A tyrosine on one of the target's helices was the landmark of this site, with an isoleucine and a loop proline offering greasy surface nearby and a pair of glutamates forming an acidic patch. The target was a DMP19 family protein from Massilia, and the binder was a nanobody.

Target sequence: MEPGARGFMDECYEALEQAGQCIDRIAEPCRSALIVRGAMAIFHNGGCQYFFEGDFPDKPDYAMIVEAFRRVGLTGIADDLAGLVALFPFEAPHLHVEKRMALLDDPSPDFDTARARLDDRVFAIDCDQVDQVLDEYILRTRVR

Starting nanobody: EVQLVESGGGLVQAGGSLRLSCVASGIKIYYGEMAWYRQPPGNERDWVATIIWDVPKYADSVKGRFTVSRDNAKNTLYLQMNSLEPEDTATYYCWDDDNKIWGQGTLVTVSS

All structures and shifts in binding here were computed, not measured. Numbering runs sequentially along each chain and follows no antibody scheme.

At the start, the nanobody's CDR2 lay against the landmark, target Tyr50, along with Ile42 and Pro57. CDR1 met target Tyr13 and the acidic Glu14 and Glu17, while CDR3 reached target Arg6 and Arg37.

## Trial 1: Lys28 and Glu33

Given lysine 28 to leucine and glutamate 33 to serine, both in CDR1, the model expected diminished binding. Lys28 had formed a salt bridge with target Glu14, whereas leucine rested against target Leu16 and Glu17. Glu33 had hydrogen-bonded to target Asn45, which serine only grazed. Losing the charge pair was a plausible cost, but the two changes could not be judged separately. Neither was kept.

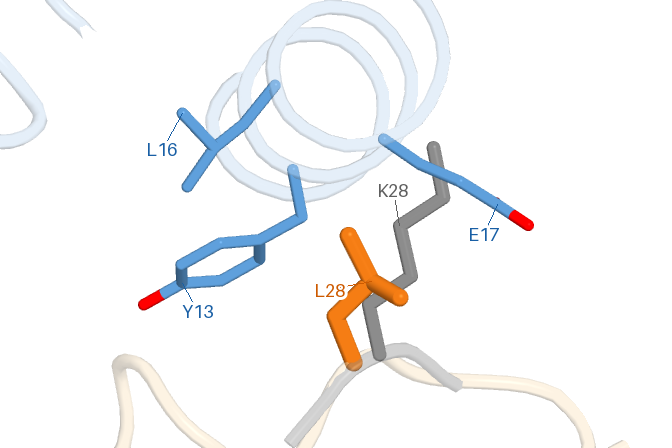
Lysine 28 to leucine, with the old binder laid onto the new pose, the old side chain gray, the new one orange, and target Tyr13, Leu16 and Glu17 blue. Here and below, any dashes link polar atoms that lie close in one sampled model; the text follows the consensus of the predictions, so the two can differ.

## Trial 2: Tyr30

With tyrosine 30 to glutamine, the binder was expected to bind less tightly. This CDR1 ring had lain against target Tyr13 and Glu17, while glutamine merely brushed target Gln21. A flexible amide apparently did not replace that packing, so tyrosine stayed.

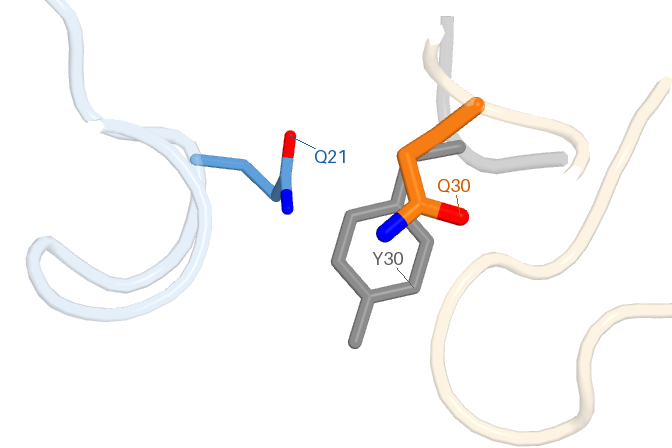
Tyrosine 30 to glutamine near target Gln21, with the old binder laid onto the new pose.

## Trial 3: Tyr30

Next came tyrosine 30 to leucine, and the predicted call was reduced binding. Leucine gave up the contacts with target Tyr13 and Glu17 and found no lasting partner, although binder Tyr31 gained a hydrogen bond to target Gln21. Hydrophobicity alone seemed insufficient here, and the starting sequence remained the working design.

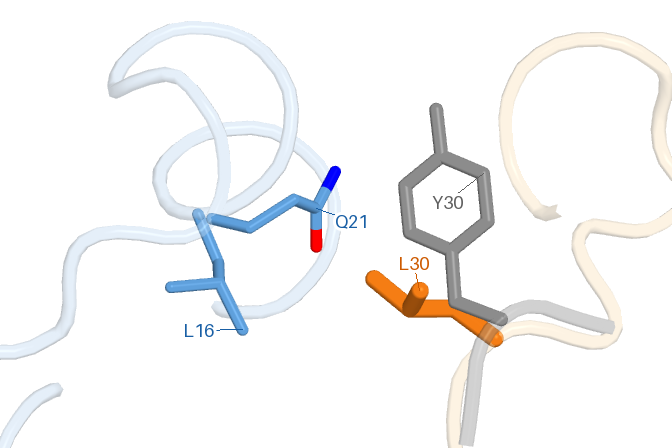
Tyrosine 30 to leucine with target Leu16 and Gln21, the old binder overlaid on the new pose.

## Trial 4: Glu33

Glutamate 33 to proline was predicted to be favorable for binding. The hydrogen bond to target Asn45 disappeared, and proline made only a glancing contact with target Ala41. Elsewhere, binder Tyr30 gained a hydrogen bond to target Glu14, and binder Asp98 lost its salt bridge to target Arg6.

Those exchanges did not clearly explain the gain. Proline may have stiffened the end of CDR1, or spared the cost of stripping water from a carboxylate. Pro33 joined the working design.

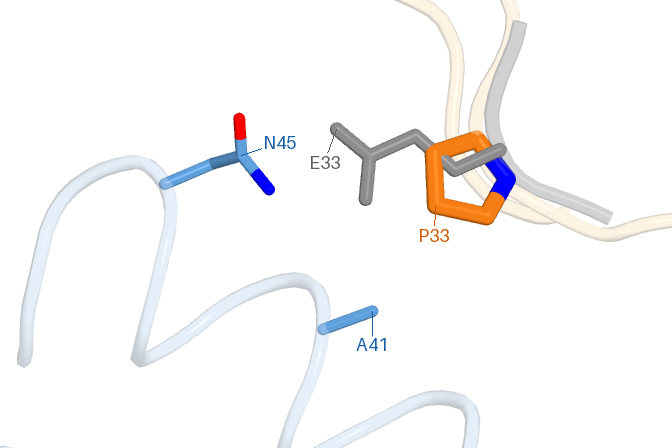
Glutamate 33 to proline beside target Ala41 and Asn45.

## Trial 5: Asp97

Per the model, aspartate 97 to glutamate probably enhanced recognition of the target. This CDR3 aspartate had no consistent contact, but glutamate hydrogen-bonded to target Asn45. The charge was unchanged, so the extra methylene likely supplied the reach. Binder Lys57 lost its hydrogen bond to the backbone of the same asparagine, evidently a tolerable trade. Glu97 was carried forward.

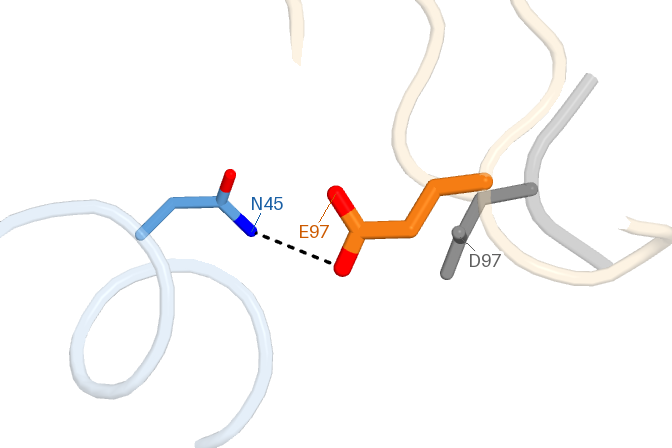
Aspartate 97 to glutamate beside target Asn45.

## Trial 6: Tyr31 and Ile52

The variant with tyrosine 31 to isoleucine and isoleucine 52 to valine was predicted to bind the target better. In CDR1, Tyr31 had touched target Tyr13, Leu16, Glu17 and Gln21, with a hydrogen bond to Glu17. Isoleucine kept Tyr13 and picked up target Arg37.

In CDR2, valine retained isoleucine's packing against target Ala41, Ile42 and Tyr50, dropped Asn45, and added a backbone hydrogen bond to Tyr50. Binder Lys57 recovered its bond to the backbone of target Asn45, and binder Asp54 settled against target Pro57. Smaller side chains may have let the loops seat more closely, though neither change could be credited alone. Both entered the working design.

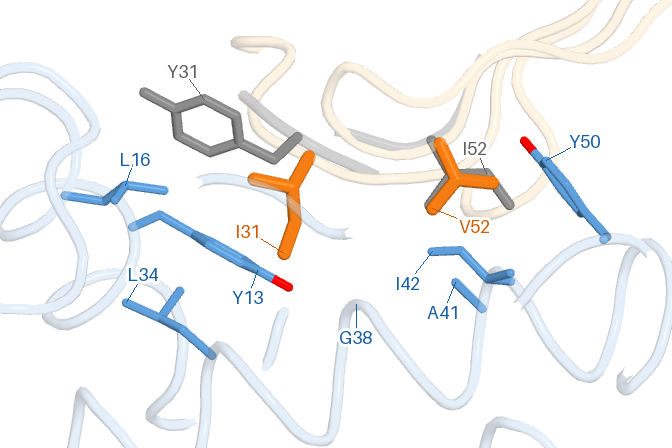
Isoleucine 52 to valine and tyrosine 31 to isoleucine among target Tyr13, Leu16, Leu34, Gly38, Ala41, Ile42 and Tyr50.

## Trial 7: Pro56

Given proline 56 to arginine, the model expected weaker binding. Either residue at this CDR2 position only skimmed target Tyr50, but binder Ile31 lost its contact with target Arg37. Because proline restricts the backbone, its value may have lain in shaping the loop. Pro56 stayed.

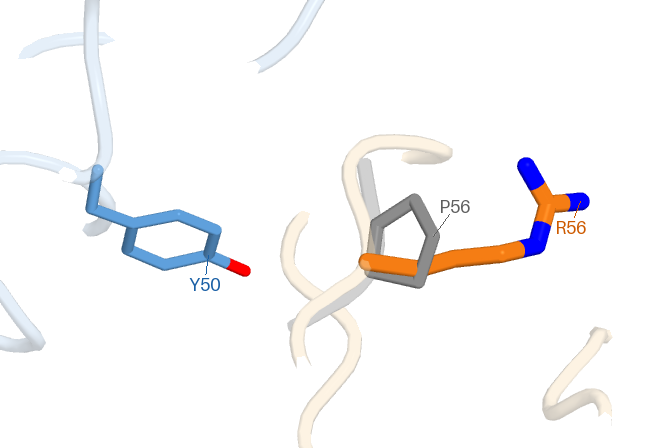
Proline 56 to arginine beside target Tyr50.

## Trial 8: Val55

With valine 55 to arginine, the binder was expected to bind far less tightly. Valine, in CDR2, had nestled against target Ile42, Tyr50 and Pro57, with a backbone hydrogen bond to Tyr50. Arginine kept all but Pro57, extended to target Phe51 and Gly54, and hydrogen-bonded to their backbones and that of Tyr50.

CDR1 rearranged too, gaining some contacts but losing the bonds from binder Lys28 to target Arg6 and from binder Tyr30 to target Glu14. A long, charged side chain may have forced the binder out of position, which extra local contacts could not repay. The change was dropped.

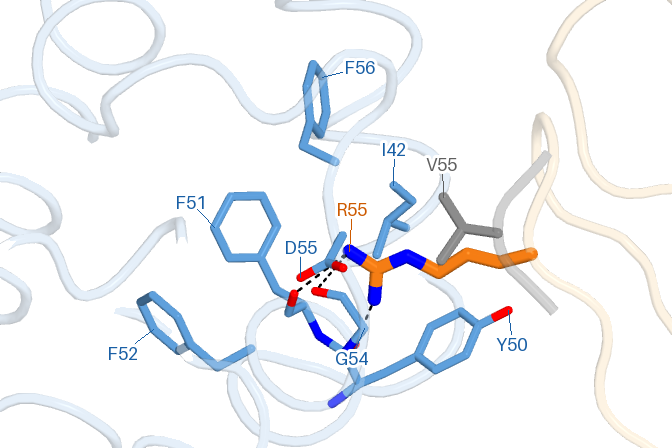
Valine 55 to arginine among target Ile42, Tyr50, Phe51, Phe52, Gly54, Asp55 and Phe56.

## Trial 9: Ile27

For isoleucine 27 to valine, the predicted call was essentially unchanged binding. Both residues made only faint contact with target Arg6, so trimming a carbon from this CDR1 position probably had little to disturb. The working design kept Ile27.

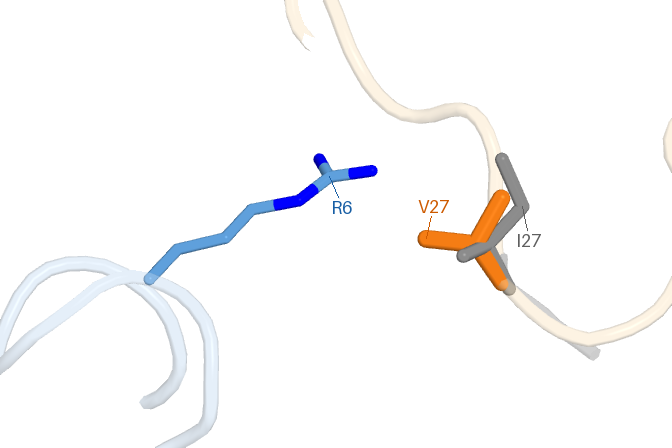
Isoleucine 27 to valine near target Arg6.

## Trial 10: Val52 and Pro56

Valine 52 to proline together with proline 56 to tyrosine was computed to be strongly unfavorable for binding. The model could not place this binder reliably, leaving no new contacts to interpret. Val52 had packed against target Ala41, Ile42 and Tyr50 and made a backbone hydrogen bond to Tyr50, which Pro56 had only grazed. Adding one proline and removing another could have distorted CDR2, but that was conjecture. Both changes were discarded.

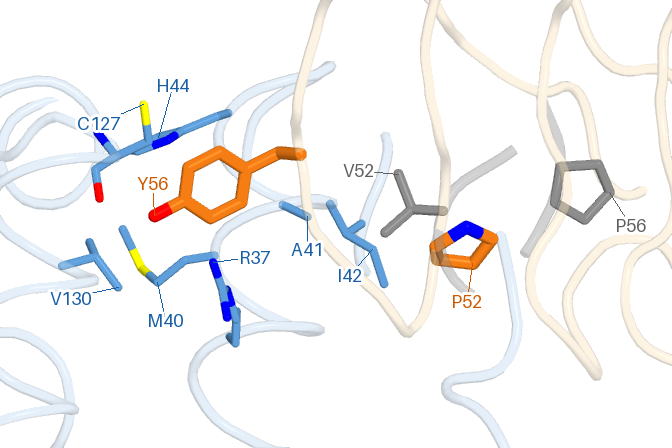
Valine 52 to proline and proline 56 to tyrosine, drawn with target Arg37, Met40, Ala41, Ile42, His44, Cys127 and Val130.

## Trial 11: Ile29 and Ile51

Per the model, isoleucine 29 to tyrosine plus isoleucine 51 to aspartate probably impaired recognition severely. Before and after, position 29 in CDR1 had no stable partner, and position 51 in CDR2 hardly reached target Tyr50. However, binder Asp54 and Val55 both came away from target Pro57, and binder Tyr30 traded packing on target Glu14 for a hydrogen bond to Glu17.

Position 51 usually faces a nanobody's core, where a charge could unsettle CDR2, though this trial did not isolate it. Neither change was kept.

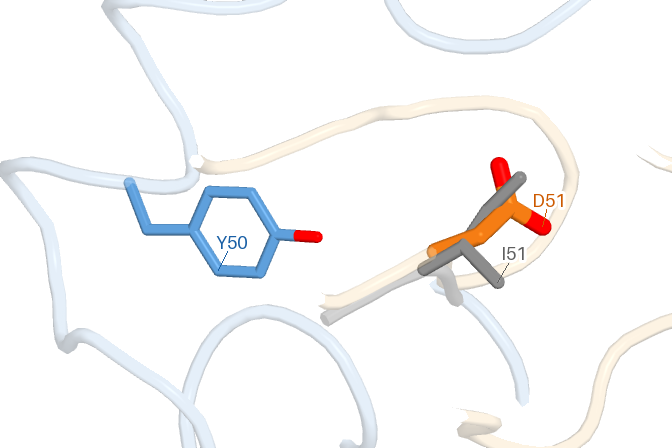
Isoleucine 51 to aspartate near target Tyr50.

## Trial 12: Pro56

The proline 56 to leucine variant was predicted to bind much worse. Leucine, like proline, scarcely met target Tyr50. A few contacts appeared elsewhere, but binder Lys28 lost its backbone hydrogen bond to target Arg6, and binder Tyr30 let go of target Glu14. With both a charged and a greasy replacement faring poorly, a backbone role for proline looked more likely, and it stayed.

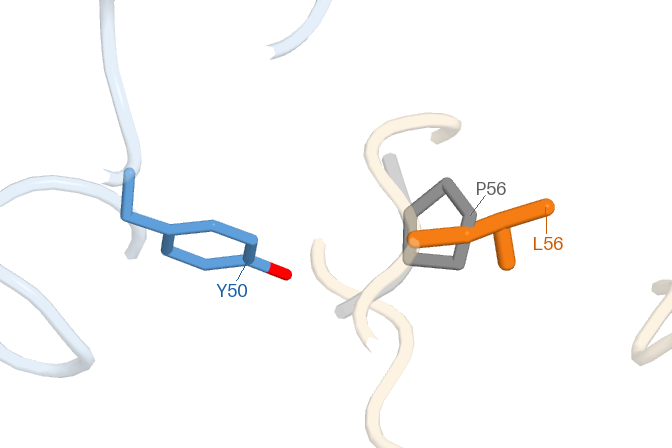
Proline 56 to leucine beside target Tyr50.

## Trial 13: Ile29

Given isoleucine 29 to methionine, the model expected binding to be about unaltered. Neither side chain engaged the target consistently, which fitted a neutral swap of one hydrophobic residue for another. Ile29 remained.

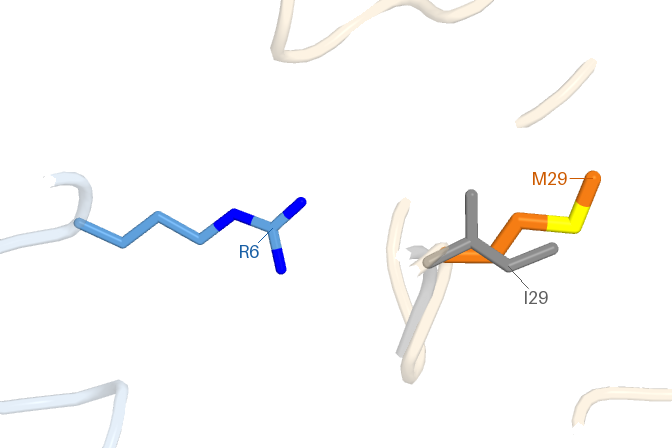
Isoleucine 29 to methionine, drawn with target Arg6.

## Trial 14: Ile31 and Val55

With isoleucine 31 to arginine and valine 55 to histidine, the binder was expected to bind far less tightly. Arg31 kept target Tyr13 and exchanged packing on Arg37 for a salt bridge to Asp10. His55 held target Ile42 and Tyr50 but left Pro57, spreading over Phe51, Gly54, Asp55 and Phe56.

The bonds from binder Lys28 to target Arg6 and from binder Tyr30 to target Glu14 vanished, as with arginine at 55. That resemblance suggested crowding at 55, although Arg31 may have contributed. Both changes were dropped.

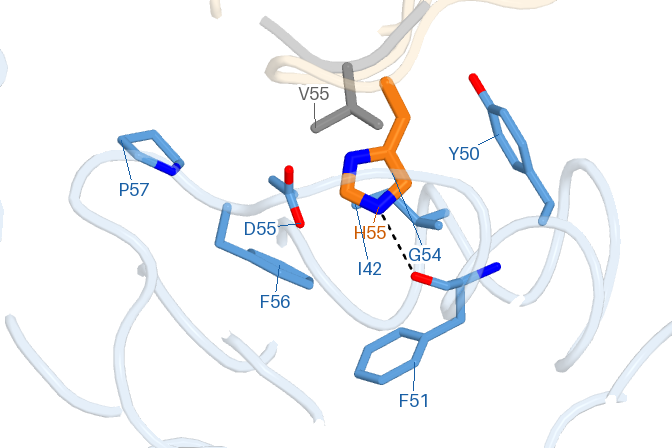
Valine 55 to histidine among target Ile42, Tyr50, Phe51, Gly54, Asp55, Phe56 and Pro57.

## Trial 15: Tyr30

For tyrosine 30 to serine, the predicted call was little or no effect on binding. Tyrosine had by now covered target Arg6, Tyr13, Glu14 and Glu17, with a hydrogen bond to Glu14, while serine touched only Tyr13. Glutamine and leucine had both lost Tyr13, so that contact may have mattered more than the ring, although they were tried in an earlier background. The working design kept Tyr30.

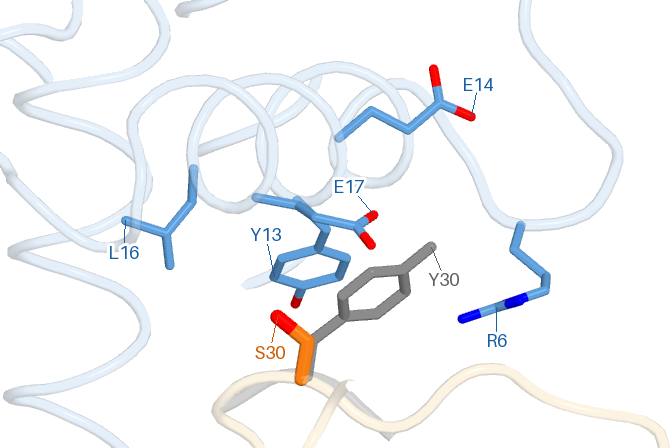
Tyrosine 30 to serine with target Arg6, Tyr13, Glu14, Leu16 and Glu17.

## The resulting design

The best design overall came from trial 6 and carried tyrosine 31 to isoleucine, glutamate 33 to proline, isoleucine 52 to valine and aspartate 97 to glutamate. It was predicted to bind far better than the start, with a confidently modelled interface.

Final nanobody: EVQLVESGGGLVQAGGSLRLSCVASGIKIYIGPMAWYRQPPGNERDWVATIVWDVPKYADSVKGRFTVSRDNAKNTLYLQMNSLEPEDTATYYCWDEDNKIWGQGTLVTVSS

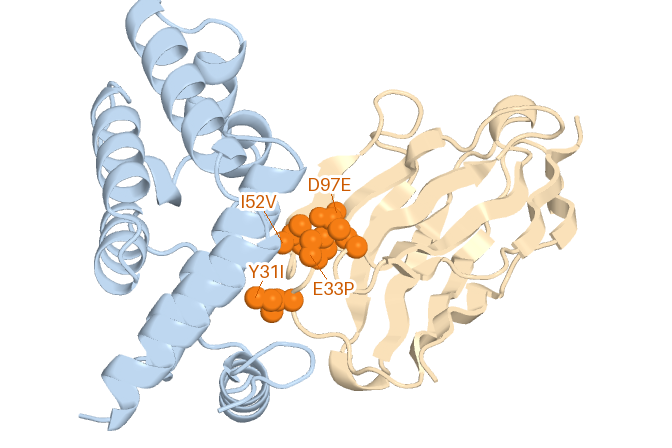
The whole final complex, with the target pale blue, the binder pale orange, and side chains that differ from the start as orange spheres.

The predictions favored a compact, hydrophobic CDR2, with valines at 52 and 55 against target Ile42 and Tyr50, backbone hydrogen bonds to Tyr50, and proline at 56. Binder Trp53, never varied, covered target Leu16, Ile23, Leu34, Gly38, Phe56 and Pro57.

Around that core, they favored proline at 33 by target Ala41, a glutamate at 97 long enough to reach target Asn45, and isoleucine at 31 as tested alongside Val52. Position 30 accepted tyrosine or serine, both touching target Tyr13. Salt bridges from binder Lys28 to target Glu14 and from binder Asp98 to target Arg37 were present, though neither was tested alone.

The predictions argued against bulky or charged residues at 55, replacing Pro56, glutamine or leucine at 30 and, less certainly, a charge at 51.